# An antibody Fv against the RCAP_Rcc01079 spike base protein

The target was a spike base protein of the RCAP_Rcc01079 family, from Alphaproteobacteria.

Target sequence (residues cited without a prefix): MKDKAIHISRHNGSPGENLWPITPSDDADLAFVTRGLYVGGDGDLMVIPWNGGELGDPVPIVGVLAGSLLPFRVARVLATGTTATNIVGID

Starting Fv (heavy chain H: and light chain L:, each numbered sequentially): VH: QVQLVQSGSELKKPGASVKVSCKASEYGSTIKFLNWVKQAPGQGFEWMGWIYTETGAPTYAQGFTGRFVFSLDTSVSTAYLQISSLKAEDTATYYCANMDDNEFDYWGQGTTVTVSS VL: DVVMTQTPPSLPVNPGEPASISCRSSQSLKRPNAPYQLHWYLQKPGQSPQLLIYKLSNRASGVPDRFSGSGSGTDFTLKISWVEAEDVGVYFCSQYIHNLVTFGGGTKLEIK

All structures and outcomes here were computed predictions, and none was tested experimentally.

## The heavy-chain loops and their light-chain neighbours

Round 1 introduced H:N102R and L:A34Y, and predicted affinity decreased. In CDR-H3, H:N102 had hydrogen-bonded to the backbone of target residues G81 and T82, while L:A34 in CDR-L1 only grazed D42, T83 and T85. The variant could not be placed reliably. Arginine may have been too long to reproduce the amide's bonds, or tyrosine too bulky for its site. The starting design remained the incumbent.

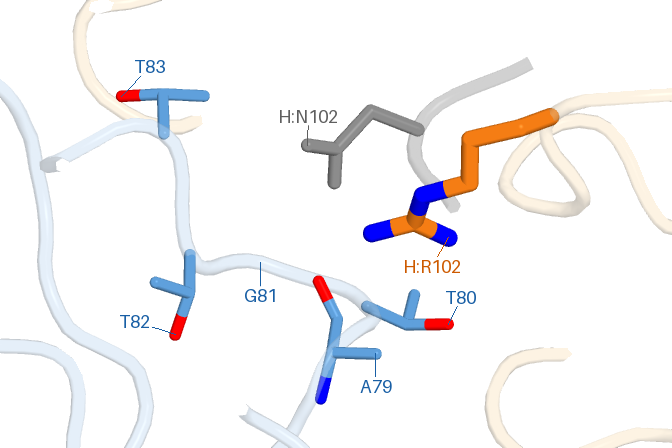
H:N102R overlaid on the earlier pose, with the old side chain gray, the new one orange and target residues A79 to T83 blue. Throughout, dashed lines are the polar contacts of just the one model drawn; the text counts only contacts that most of the models share.

In round 2, H:M99A with H:D100G was predicted to weaken binding. H:M99 had rested against T80, and H:D100 had sat near the similarly charged D26. No dependable pose emerged. Any relief of repulsion was perhaps outweighed by lost methionine packing or by a more flexible CDR-H3.

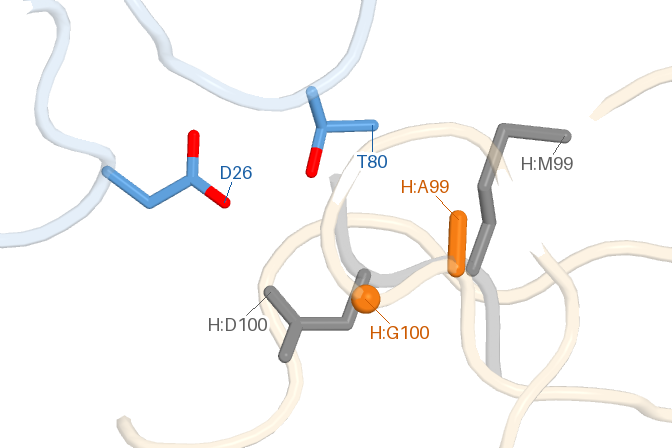
H:M99A and H:D100G beside target residues D26 and T80.

Round 3 paired H:A57Y with L:Q37H, for a predicted loss. The small H:A57 of CDR-H2 had lain against the target's D57, and L:Q37 against T83. Rigid rings might have fitted these sites poorly, but the modelled complex was too uncertain to show it.

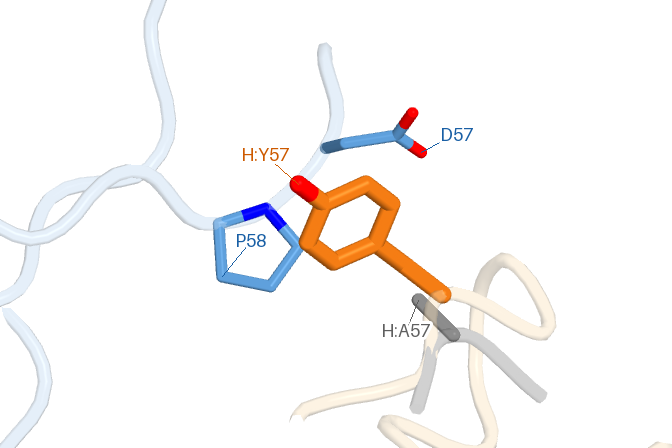
H:A57Y with target residues D57 and P58.

With H:S29A and L:N99F in round 4, predicted binding was reduced. H:S29 had scarcely reached D27, whereas L:N99 in CDR-L3 had hydrogen-bonded to D44 through its backbone. A phenyl ring could have displaced that backbone, although the new contacts were unresolved.

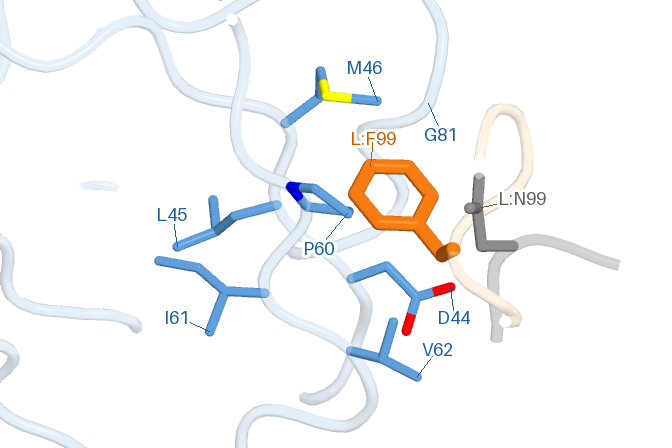
L:N99F among target residues including D44, M46, P60, V62 and G81.

Round 5, combining H:K32N and L:I97A, was predicted to be deleterious. H:K32 in CDR-H1 had leaned on D26 and D27, with a hydrogen bond to the backbone of the former and a salt bridge to the latter. L:I97 had only brushed D44. The variant had no clear binding mode, but a short, neutral asparagine plausibly served this acidic loop less well than lysine, despite the positive R76 nearby.

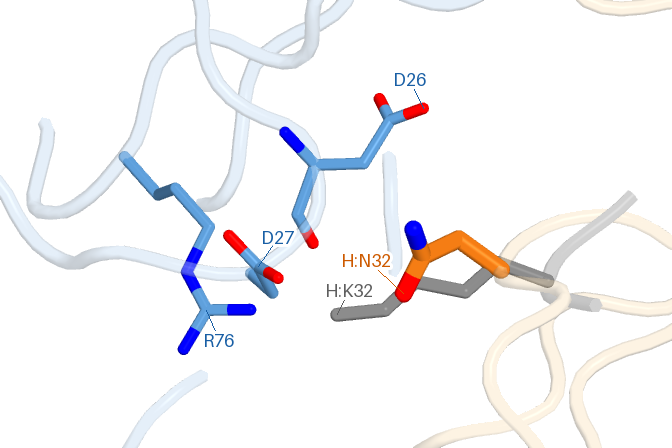
H:K32N near target residues D26, D27 and R76.

Predicted affinity decreased when round 6 brought in H:M99L and L:N99L. Whether the packing of H:M99 on T80 or the backbone bond from L:N99 to D44 survived could not be established. Branched leucine may have been a poor match for either a flexible methionine or a polar amide.

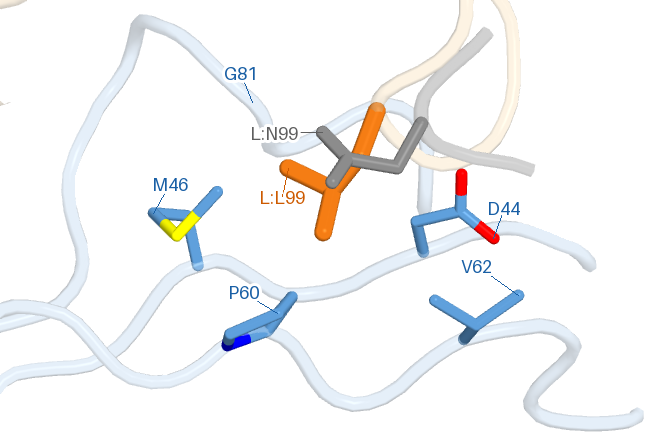
L:N99L superimposed on the earlier pose, with target residues D44, M46, P60, V62 and G81.

Round 7 tested L:N33S and L:N99G, which together were predicted to weaken binding. Both asparagines had bonded through their main chains, L:N33 to T85 and L:N99 to D44. Such bonds can in principle survive substitution, so the old contacts did not explain the result, and no trustworthy new ones were available.

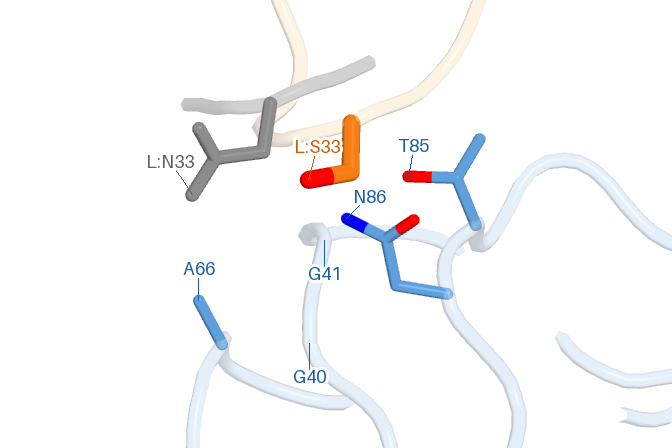
L:N33S laid onto the earlier pose near target residues G40, G41, A66, T85 and N86.

H:F33Y and L:A34R gave a predicted loss in round 8. H:F33 had nestled against P58, L78 and T80, a largely nonpolar surface where an added hydroxyl might be costly to bury. Arginine might equally have crowded the marginal contact made by L:A34. The uncertain pose left both explanations open.

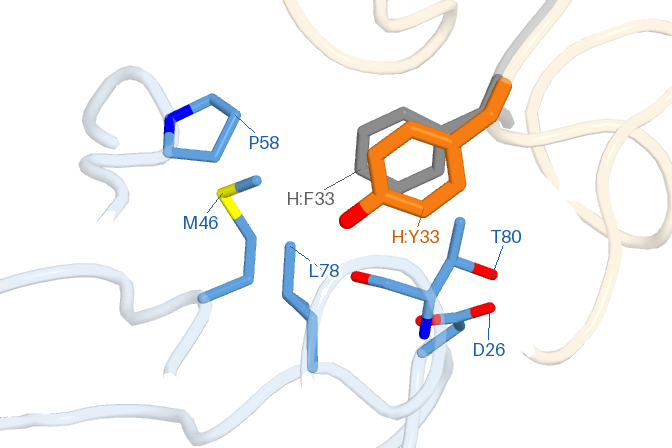
H:F33Y overlaid on the earlier pose, with target residues including P58, L78 and T80.

Round 9 combined H:N102L with L:H98D, and predicted binding was reduced. Leucine had no side-chain amide to bond with the backbone of G81 and T82. Aspartate replaced a histidine that had touched V62 and bonded to D44 through both backbone and side chain. The variant's placement was unreliable, and neither mutation could be singled out. The starting design was still the incumbent.

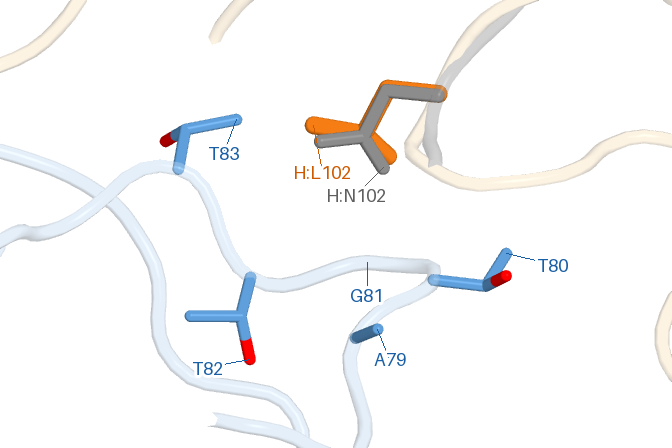
H:N102L superimposed on the earlier pose beside target residues A79 to T83.

## CDR-L3 and the surface around D44

Round 10 introduced L:Y96F and L:N99Q, and predicted affinity increased. L:F96 kept the tyrosine's packing against G81 and T83, suggesting that the hydroxyl was dispensable. L:Q99 retained the backbone bond to D44, added side-chain hydrogen bonds to D44 and the G81 backbone, and lay against D44 and P60. Meanwhile L:H98 lost its side-chain bond to D44. Glutamine's extra methylene probably brought the amide within reach of new partners, although the mutations were not tested separately. Both entered the incumbent.

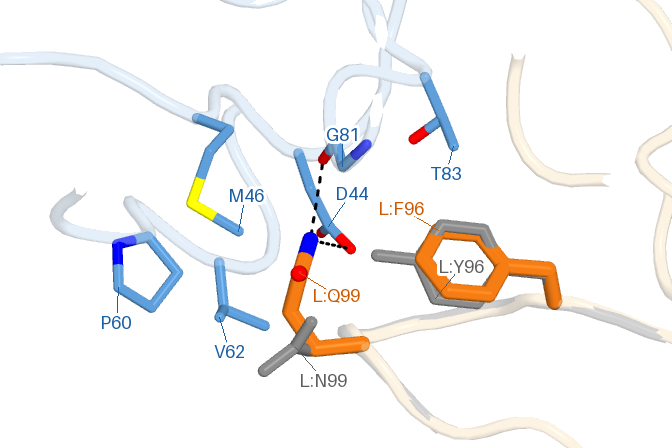
L:N99Q and L:Y96F with target residues including D44, P60, G81 and T83.

In round 11, H:F33N with L:Q99V was predicted to be strongly deleterious. The former removed the ring that had covered P58, L78 and T80, and the latter removed the amide linking D44 and G81. No credible pose was found, plausibly because both chains gave up substantial contacts at once. The incumbent was kept.

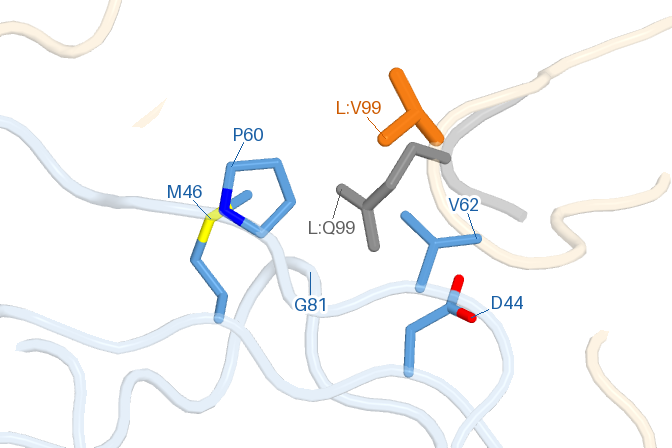
L:Q99V laid onto the earlier pose among target residues D44, M46, P60, V62 and G81.

## CDR-H2 and the patch around P58

Round 12 brought H:Y52M and H:D100N, with a predicted loss. Methionine kept the tyrosine's contact with P58 and also reached L78, while H:N100 shed the like-charge pairing with D26 and just skimmed T80. Elsewhere L:R31 gained a hydrogen bond to T83, but H:F33 left P58, and target D57 lost both its bond to H:T55 and its packing with H:A57. This loosening of the heavy chain may have outweighed the additions, and neither mutation was retained.

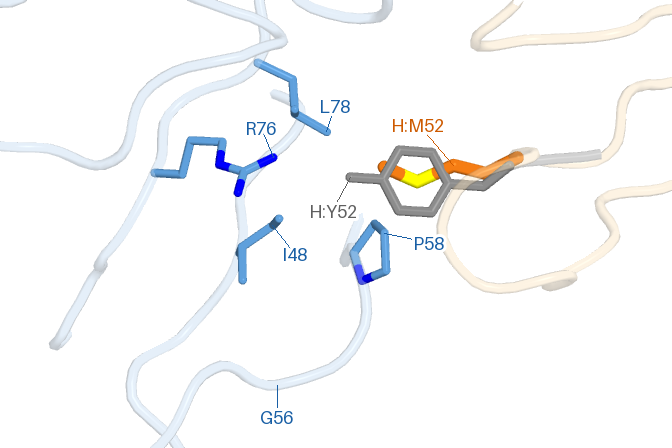
H:Y52M with target residues including I48, P58 and L78.

H:Y52F and L:A34S, in round 13, were predicted to strengthen binding. Like methionine, phenylalanine touched P58 and L78, but here the neighbouring contacts with P58 and D57 survived. Where L:A34 had hardly met T85, serine hydrogen-bonded to it and to the D42 backbone. L:R31 also gained packing against D42, while H:K32 lost its bond to the D26 backbone. A small hydroxyl-bearing side chain seemed to suit L:34 better than the earlier tyrosine or arginine, though the credit could not be divided between the mutations. This variant became the incumbent.

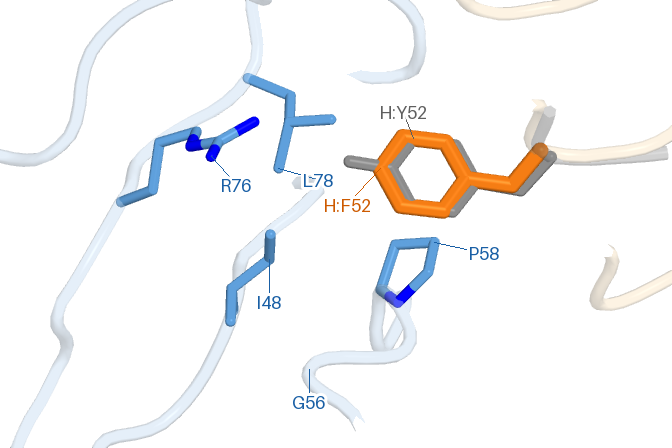
H:Y52F beside target residues including I48, P58 and L78.

## The light-chain loops along G40 to D44

Round 14 paired L:P32R with L:H98D, and predicted binding was improved. L:R32 kept proline's backbone-to-backbone bond with D42, added another bond from its backbone to D42, and packed against A66 instead of D42. Replacing proline frees a backbone NH, which may account for the added bond. L:D98 preserved the backbone bond to D44 and the contact with V62, but placed a negative charge near D44. Since it had also featured in the predicted loss of round 9, it may have been merely tolerated. Both mutations were carried forward.

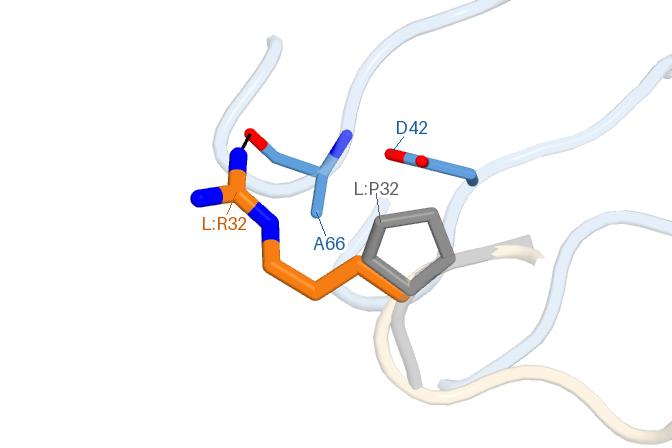
L:P32R with target residues D42 and A66.

Round 15 tested L:N33A and L:Q99M, and predicted affinity decreased sharply. Alanine kept the main-chain bond to T85 but lost the bond that L:N33 by now made to the G40 backbone. Methionine kept the main-chain bond to D44 and touched M46, P60, V62 and G81, but forfeited glutamine's side-chain bonds. H:F33 gained contact with M46, H:F52 shifted from L78 to I48, and L:R32 lost its backbone-to-backbone bond with D42. Broader nonpolar contact apparently could not replace the hydrogen bonds, and the incumbent stood.

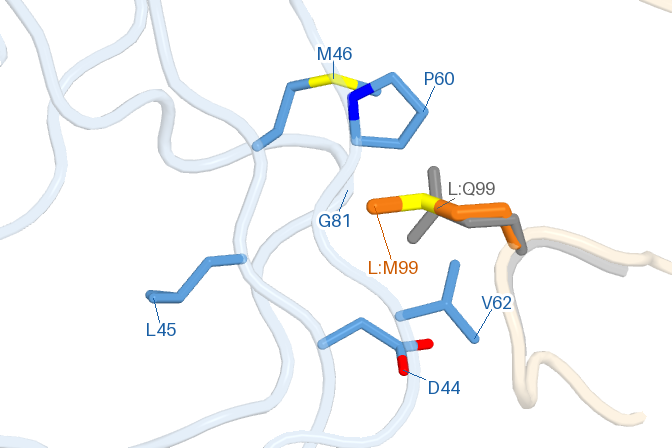
L:Q99M among target residues including D44, M46, P60, V62 and G81.

In round 16, L:N33A with L:F96W produced a large predicted loss. Alanine again removed the amide that bonded to G40, and tryptophan may have been too large for the space against G81 and T83, although no reliable pose confirmed this. The recurrence of L:N33A in large predicted losses implicated it without isolating it.

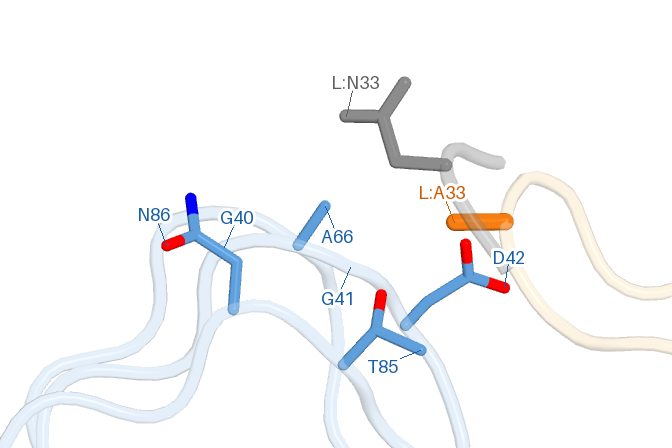
L:N33A near target residues including G40, D42 and T85.

## The interface as a whole

The best design was the incumbent from round 14, which carried H:Y52F, L:P32R, L:A34S, L:Y96F, L:H98D and L:N99Q. Its interface was modelled with confidence, and its predicted binding was greatly improved over the start.

Final Fv: VH: QVQLVQSGSELKKPGASVKVSCKASEYGSTIKFLNWVKQAPGQGFEWMGWIFTETGAPTYAQGFTGRFVFSLDTSVSTAYLQISSLKAEDTATYYCANMDDNEFDYWGQGTTVTVSS VL: DVVMTQTPPSLPVNPGEPASISCRSSQSLKRRNSPYQLHWYLQKPGQSPQLLIYKLSNRASGVPDRFSGSGSGTDFTLKISWVEAEDVGVYFCSQFIDQLVTFGGGTKLEIK

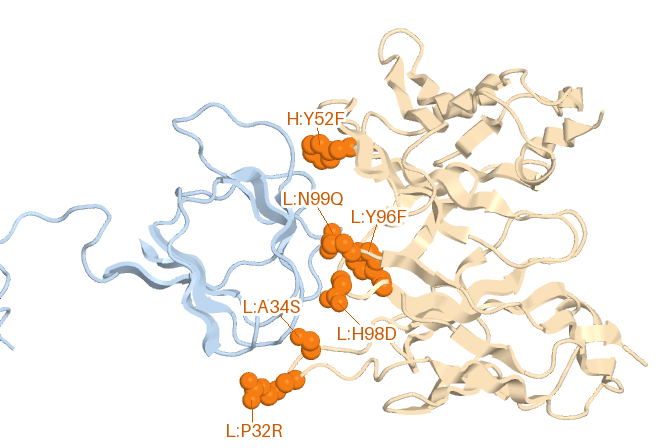
The final complex, with the target pale blue, the binder pale orange and the side chains that differ from the start as orange spheres.

Because mutations always came in pairs, the preferences at individual positions remained inferences. On the light chain, the predictions favored polar groups sized to reach the target's backbone and polar side chains: glutamine at L:99 for D44 and G81, asparagine at L:33 for G40, and serine at L:34 for D42 and T85. They also favored arginine over proline at L:32, and accepted phenylalanine at L:96 and aspartate at L:98.

On the heavy chain, they favored phenylalanines at H:33 and H:52 over P58 and L78, methionine at H:99 against T80, asparagine at H:102 for the backbone of G81 and T82, and lysine at H:32 beside D26 and D27. The packing of H:W50 on M46 and the salt bridge from H:E54 to R76 persisted but were never probed.

The changes to avoid, by these predictions, were replacing hydrogen-bonding amides with nonpolar side chains, adding bulk at L:34, L:96 or H:57, and making H:33 more polar. Removing the charge of H:D100 near D26 rescued neither variant that carried such a change.